Mutating a nanobody against ferric uptake regulation protein

The target was the ferric uptake regulation protein of Gammaproteobacteria: MDAKLSFRQQVIDKLTDHNITATKQRVEIGLCLFDCDQHVTADQLQERVNKSGGEASKATIYNTLGLFAKKGLLREVVIDPTKLVYDTNTSTHHHIYNLDSGELQDITAGEVGLNKLPELGENLEVEDVDIIIRVRNKD

The starting nanobody, numbered sequentially along its chain, was: QVQLQESGGGLVQAGGSLRLSCAASGSSFPIKFAGWYRQAPGKQRELVAVIMPRGTNDADSVKGRFTISRDNAKNTVYLQMDSLRPEDTAVYYCNAALSVLSDDDYWGQGTQVTVSS

Folding the sequences together gives this model.
Amino acid sequence: MDAKLSFRQQVIDKLTDHNITATKQRVEIGLCLFDCDQHVTADQLQERVNKSGGEASKATIYNTLGLFAKKGLLREVVIDPTKLVYDTNTSTHHHIYNLDSGELQDITAGEVGLNKLPELGENLEVEDVDIIIRVRNKD
Amino acid sequence: QVQLQESGGGLVQAGGSLRLSCAASGSSFPIKFAGWYRQAPGKQRELVAVIMPRGTNDADSVKGRFTISRDNAKNTVYLQMDSLRPEDTAVYYCNAALSVLSDDDYWGQGTQVTVSS
């Protein structure tokens, strides 16, 4: 069907524009990843690939997500040392993390910021600032 | 079974408008991909417009006159046809897929559009 071919080509172009060889597995993972704006863990993406009629090992998913992040297709969002979320929005922005639901939301531009950064050594410069607001549902 | 039902066809004067609908039933999954095709008597079926998770694309012959859209709540795809011409006369078919990676897709039975001078 022509609609699927067009979307597959969009994903292929996205991969090649970021210097990623568009192998069949990478394209299929990309189709499940770039069909909407999302935040995913490797386990969540594997589940989506399986539900979408595909098949990928956990190792393939993990290696592909790492490659996509390295090449700038995804932004890594580190919640804590043991939890990594991949964000299809690669612009610099901040997040709300719900501790009860595990959901991550983008913060609308301008809703949060830092008034002040500490003084840095002469040999240091700011590379990035990530603000994560951790919330719970009210009981 | 997934079934697609087209509606909204009919007879219209040149310069007029019609809105075609393609509703999916028999599935809990929303339409992810859809296309409208048309076939005039004695001609091959041709693509009119497609809708994807990211964006749409229209055939050159209808660009600027036809708009494909969808309503996920109703699991329905639309074709808004404006500035209709006699050469737009055809049977219009909906084609849809509900999955990103599987090869399964579905076709409606078609709806007639007739544009008179």
């Amino acid at each position: 069907m022509d609609a699927k071919l067009s979307f597959r080509q969009q994903v292929i172009d996205k991969l090649t524009d970021h210097n990623i060889t568009a192998t069949k597995q990478r394209v299929e993972i990309g189709l499940c990843l770039f069909d909407c704006d999302q935040h995913v863990t490797a386990d969540q993406l594997q589940e989506r690939v399986n539900k979408s009629g595909g098949e990928a090992s956990k190792a393939t998913i993990y290696n592909t997500l790492g490659l996509f992040a390295k090449k700038g297709l995804l932004r890594e969002v580190v919640i804590d040392p043991t939890k990594l979320v991949y964000d299809t929005n690669t612009s610099t922005h901040h997040h709300i993390y719900n501790l009860d639901s595990g959901e991550l939301q983008d913060i609308t531009a301008g809703e949060v910021g830092l008034n002040k950064l500490p003084e840095l050594g002469e040999n240091l410069e700011v590379e990035d600032v990530d603000i994560i607001i951790r919330v719970r549902n009210k009981d | 079974q997934v079934q697609l039902q087209e509606s909204g066809g009919g007879l219209v004067q040149a310069g007029g408008s019609l809105r075609l609908s393609c509703a999916a039933s028999g599935s809990s999954f929303p339409i992810k991909f859809a296309g409208w095709y048309r076939q005039a008597p004695g001609k091959q079926r041709e693509l009119v417009a497609v809708i994807m998770p990211r964006g749409t694309n229209d055939a050159d012959s209808v660009k600027g006159r036809f708009t494909i859209s969808r309503d996920n709540a109703k699991n329905t795809v639309y074709l808004q046809m404006d500035s209709l011409r006699p050469e737009d006369t055809a049977v219009y078919y909906c084609n849809a897929a509900l999955s990103v990676l599987s090869d399964d897709d579905y076709w409606g039975q078609g709806t007639q559009v007739t544009v008179s001078s």

All structures and effects came from comparing computed models, and none was measured.

The first variant changed the binder's A to L at position 96, S to N at 99, V to I at 100 and L to A at 101. A96 had grazed target M1, S99 had hydrogen-bonded to target K4 and S52, V100 had touched target L31, and L101 had nestled among target E28, L31, C32, S52 and G53. Predicted binding went down sharply, with no reliable placement. Alanine may have left the space around position 101 unfilled.

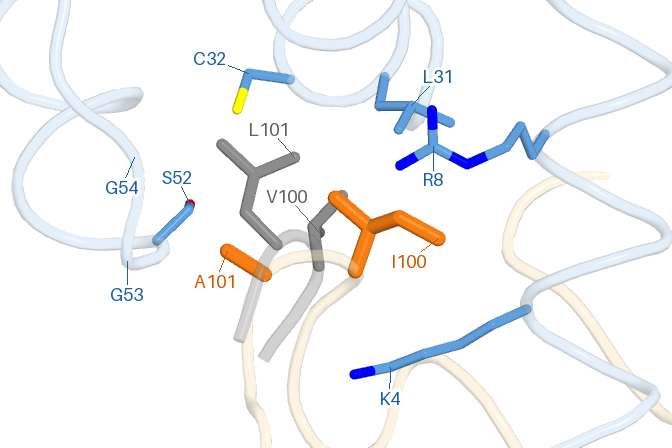
L to A at 101 and V to I at 100, overlaid on the earlier pose near target L31, C32 and S52, with old side chains gray, new ones orange and target residues blue. Here and below, any dashes link polar atoms that lie close in one sampled model; the text follows the consensus of the predictions, so the two can differ.

The second variant changed M to N at position 52, which had contacted target A3, S6 and F7, and V to L at 100, beside target L31. Its modelled affinity roughly equalled that of the running best, so the starting design stayed. N52 kept only target F7, while L100 reached target C32, D35 and S52. Binder R54 gained contact with target D35 but lost its hydrogen bond to Q10, and binder K32 lost its salt bridge to D35. Gains and losses plausibly cancelled.

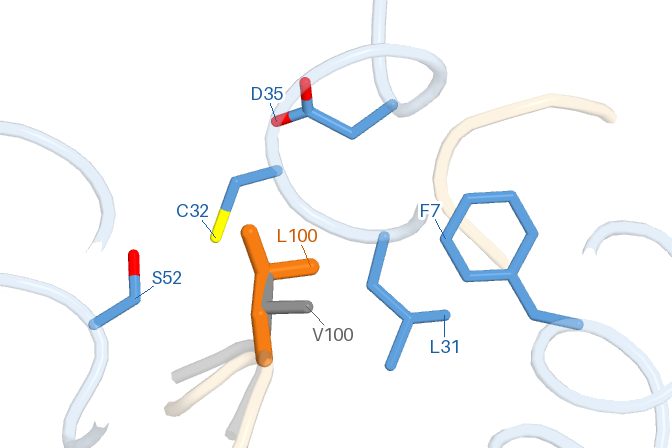
V to L at 100, near target L31, C32, D35 and S52.

Next came F to Y at position 33, S to K at 99, L to I at 101 and D to Y at 105. F33 had rested against target M1, A3, K4 and F7, S99 and L101 had bonded to target S52, and D105 had brushed target M1. In the model, these appeared to compromise binding severely, leaving the pose uncertain. Burying a hydroxyl, or bringing lysine near target K4, may have been costly.

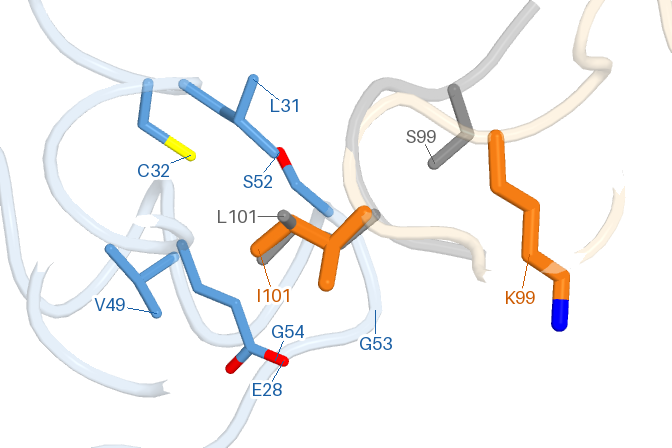
L to I at 101 and S to K at 99, near target E28, C32 and S52.

The fourth variant combined F to A at position 33, M to L at 52, S to N at 99 and V to L at 100. F33 and M52 had shared target A3 and F7, while S99 and V100 had met target K4 and L31, respectively. Engagement was predicted to be greatly impaired. No dependable complex emerged, perhaps because alanine could not replace the ring's broad contact.

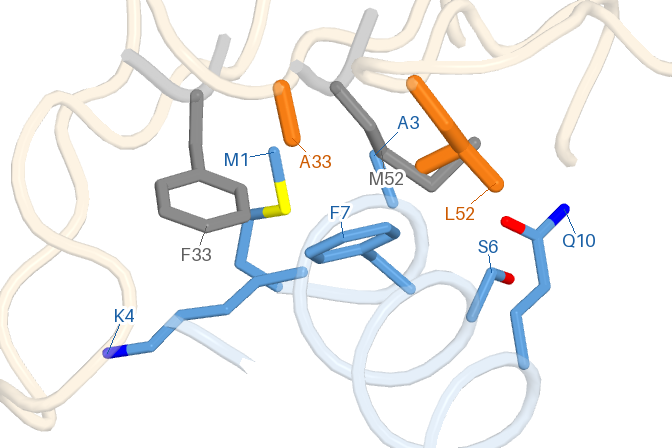
M to L at 52 and F to A at 33, near target M1, A3 and F7.

The fifth changed V to K at position 50, which had touched target D2 and A3, plus S to Y at 99 and L to H at 101, both previously bonded to target S52. Computed binding fell steeply, without a settled pose. Despite the nearby acid, lysine may not have fitted, and histidine may have been too polar.

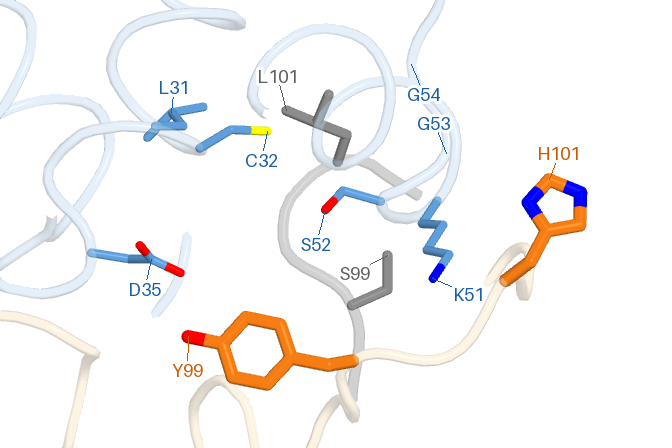
L to H at 101 and S to Y at 99, overlaid on the earlier pose near target C32 and S52.

The sixth carried R to W at position 54, N to W at 95, L to I at 101 and D to L at 103. Their old target contacts included, respectively, a salt bridge to D37, packing against M1, the patch around C32 and a light touch on K4. Expected affinity trailed far behind the running best. The binder could not be placed reliably, possibly reflecting the missing charge pair or crowding by tryptophan.

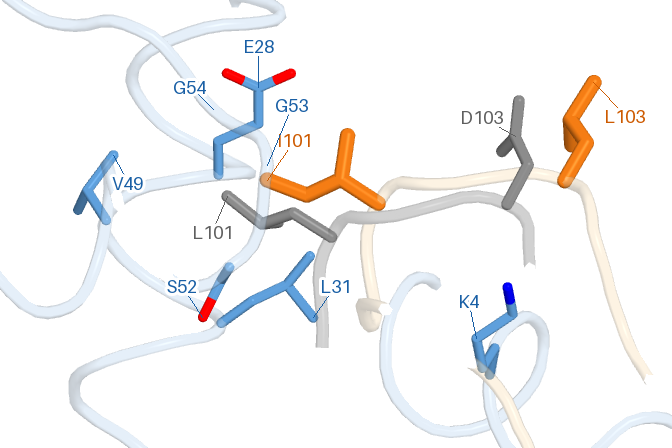
L to I at 101 and D to L at 103, near target K4, E28 and S52.

The seventh changed G to L at position 35, I to L at 51, A to L at 97 and L to Y at 101. G35 and I51 had skimmed target M1 and A3, respectively, A97 had pressed against M1, and L101 had covered the target's C32 patch. Per the prediction, binding suffered heavily, and no trustworthy pose resulted. The larger side chains may have overfilled these sites.

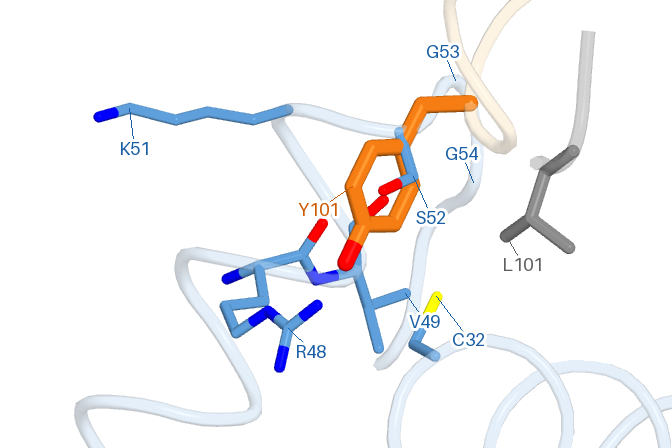
L to Y at 101, overlaid on the earlier pose near target C32, V49 and S52.

The eighth made F to L at position 33, P to F at 53, R to K at 54 and N to S at 95. The first three had all contacted target F7, and N95 had met target M1. Modelled engagement was badly impaired, with the arrangement unresolved. Disturbed packing around F7 was a plausible cause.

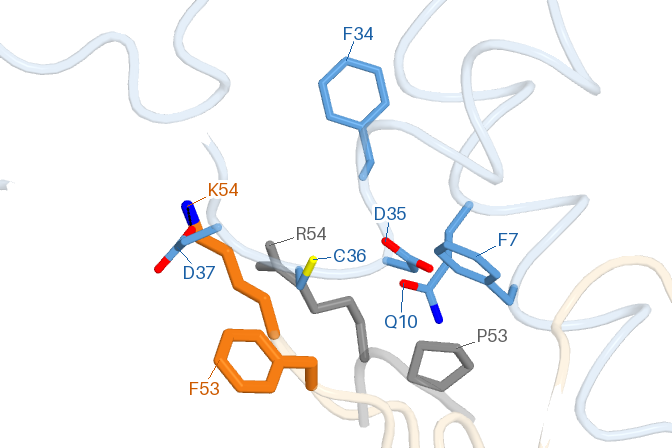
R to K at 54 and P to F at 53, near target F7, D35 and D37.

The ninth changed P to G at position 53, which had lain against target F7 and D35, with L to I at 101 and S to A at 102, whose backbones had bonded to target S52. Predicted binding dropped greatly, and no firm pose was found. Glycine may have loosened the CDR2 loop while removing proline's contacts.

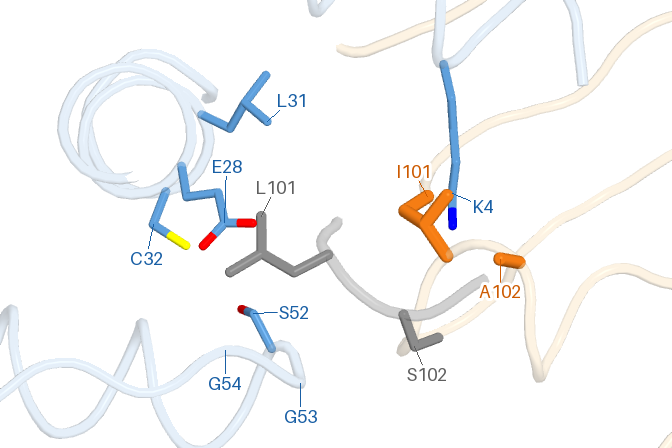
L to I at 101 and S to A at 102, overlaid on the earlier pose near target K4 and S52.

The tenth combined S to N at position 99, V to L at 100 and L to I at 101. S99 had bonded to target K4 and S52, and both hydrophobic residues had touched target L31. Computed affinity exceeded that of the running best, and all three mutations were carried forward. N99 kept only the K4 bond, L100 shifted to target C32 and D35, and I101 traded L31 for target V49 and G54 while keeping its backbone bond to S52. Broader packing probably helped, though no mutation was isolated.

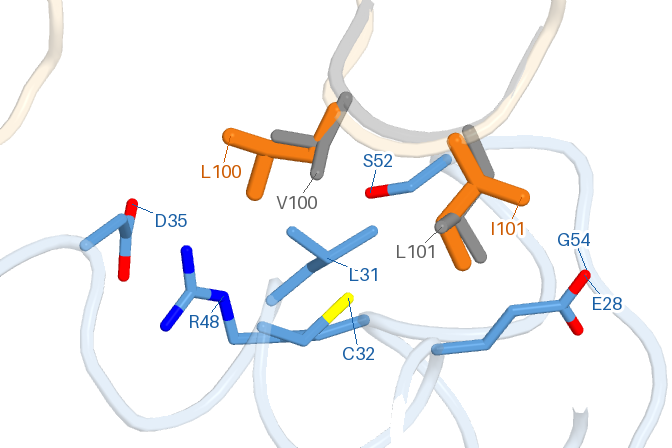
L to I at 101 and V to L at 100, near target C32, D35 and G54.

On this new running best came N to Y at position 99, L to I at 100 and D to Y at 103. N99 had bonded to target K4, which D103 only grazed, and L100 had contacted target C32 and D35. The mutations appeared to weaken modelled binding drastically, leaving no credible pose. Bulky rings or altered branching may have distorted the CDR3 loop.

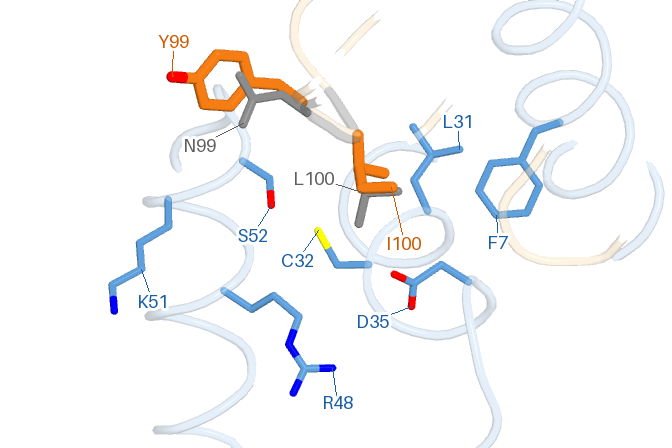
L to I at 100 and N to Y at 99, near target C32, D35 and S52.

The twelfth variant changed R to K at position 54, N to D at 95 and L to F at 100. R54 had bonded to target F34 and D37, N95 had touched target M1, and L100 had met target C32 and D35. Expected engagement was severely impaired, and placement was unreliable. Lysine may have lacked arginine's hydrogen-bonding reach, or aspartate may have buried a charge.

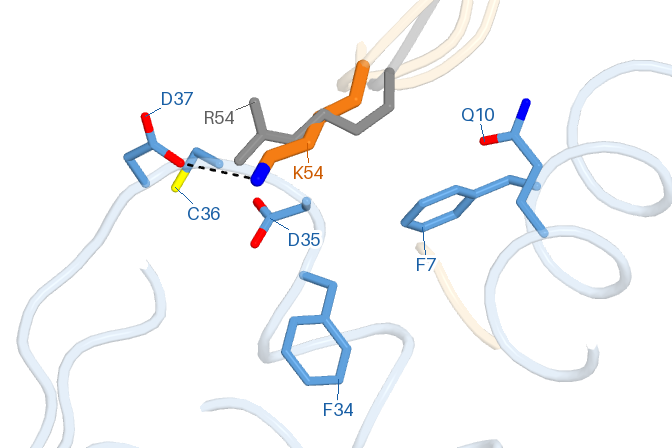
R to K at 54, near target F7, F34 and D37.

The thirteenth changed I to L at position 51 and D to E at 104, which had only brushed target A3 and K4, respectively. Predicted binding went up, and both were kept. The new residues remained just as peripheral, so the contacts did not explain the gain.

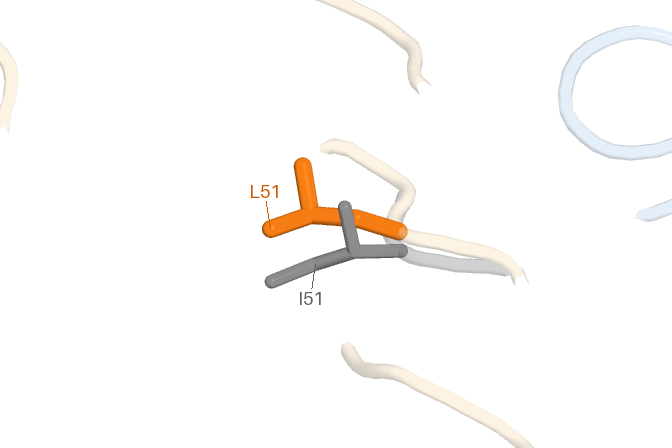
I to L at 51, with no target residue close enough to draw.

The fourteenth made M to N at position 52, G to S at 55, N to I at 57 and L to F at 98. Only M52 had held steady contacts, with target A3, S6 and F7. Modelled affinity surpassed that of the running best, which this variant replaced. N52 stayed against F7 and hydrogen-bonded to target S6 and Q10, and S55 also bonded to Q10. I57 grazed S6, while F98 made no lasting contact. Binder E104 gained a backbone bond to target K4, and binder D105 lost contact with target M1. Asparagine had formed no such bonds in the second variant, so any benefit probably depended on its neighbors.

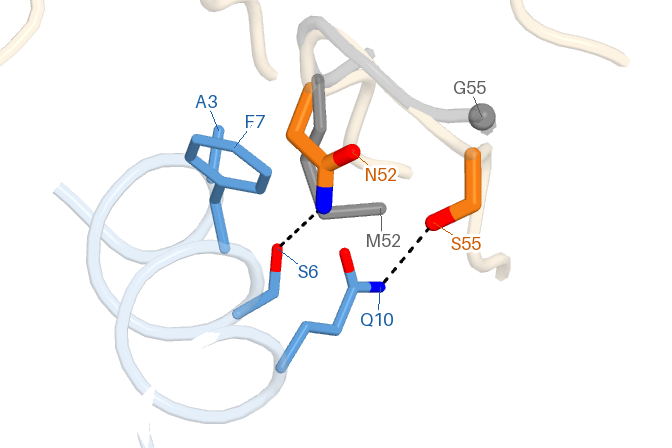
M to N at 52 and G to S at 55, near target S6, F7 and Q10.

The fifteenth changed F to W at position 33, which had sat against target M1, A3, K4 and F7, and A to D at 96, which had skimmed M1. Per the model, binding was greatly compromised, with no convincing pose. Tryptophan may have been too large, or aspartate poorly tolerated in a sheltered spot.

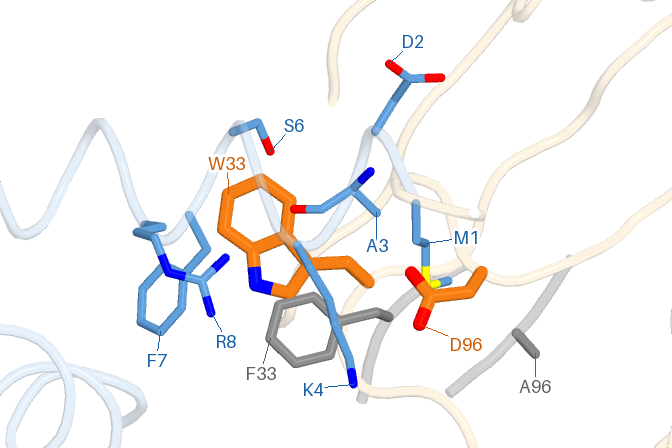
F to W at 33 and A to D at 96, overlaid on the earlier pose near target M1, K4 and F7.

The fourteenth variant was the overall best, with a confidently modelled interface and far better predicted binding than the start: QVQLQESGGGLVQAGGSLRLSCAASGSSFPIKFAGWYRQAPGKQRELVAVLNPRSTIDADSVKGRFTISRDNAKNTVYLQMDSLRPEDTAVYYCNAAFNLISDEDYWGQGTQVTVSS

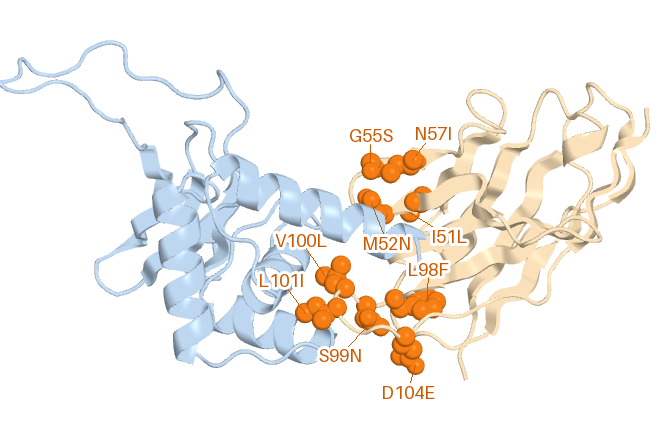
The final complex, with the target pale blue, the binder pale orange and side chains differing from the start as orange spheres.

The predictions favored covering the target's N-terminal stretch with binder F33, holding target D2 with binder Y37, L47 and V50, and keeping compact binder N95 and A97 beside target M1. In CDR2, they favored small polar residues at 52 and 55 facing target Q10, proline at 53, and arginine at 54 paired with target D37. In CDR3, they favored aliphatic L100 and I101 against the target's C32 patch, supported by backbone bonds to target S52 and K4. The changes to avoid were replacing binder F33, P53 or R54, and putting small or aromatic residues at 101, although each was tried only alongside other mutations.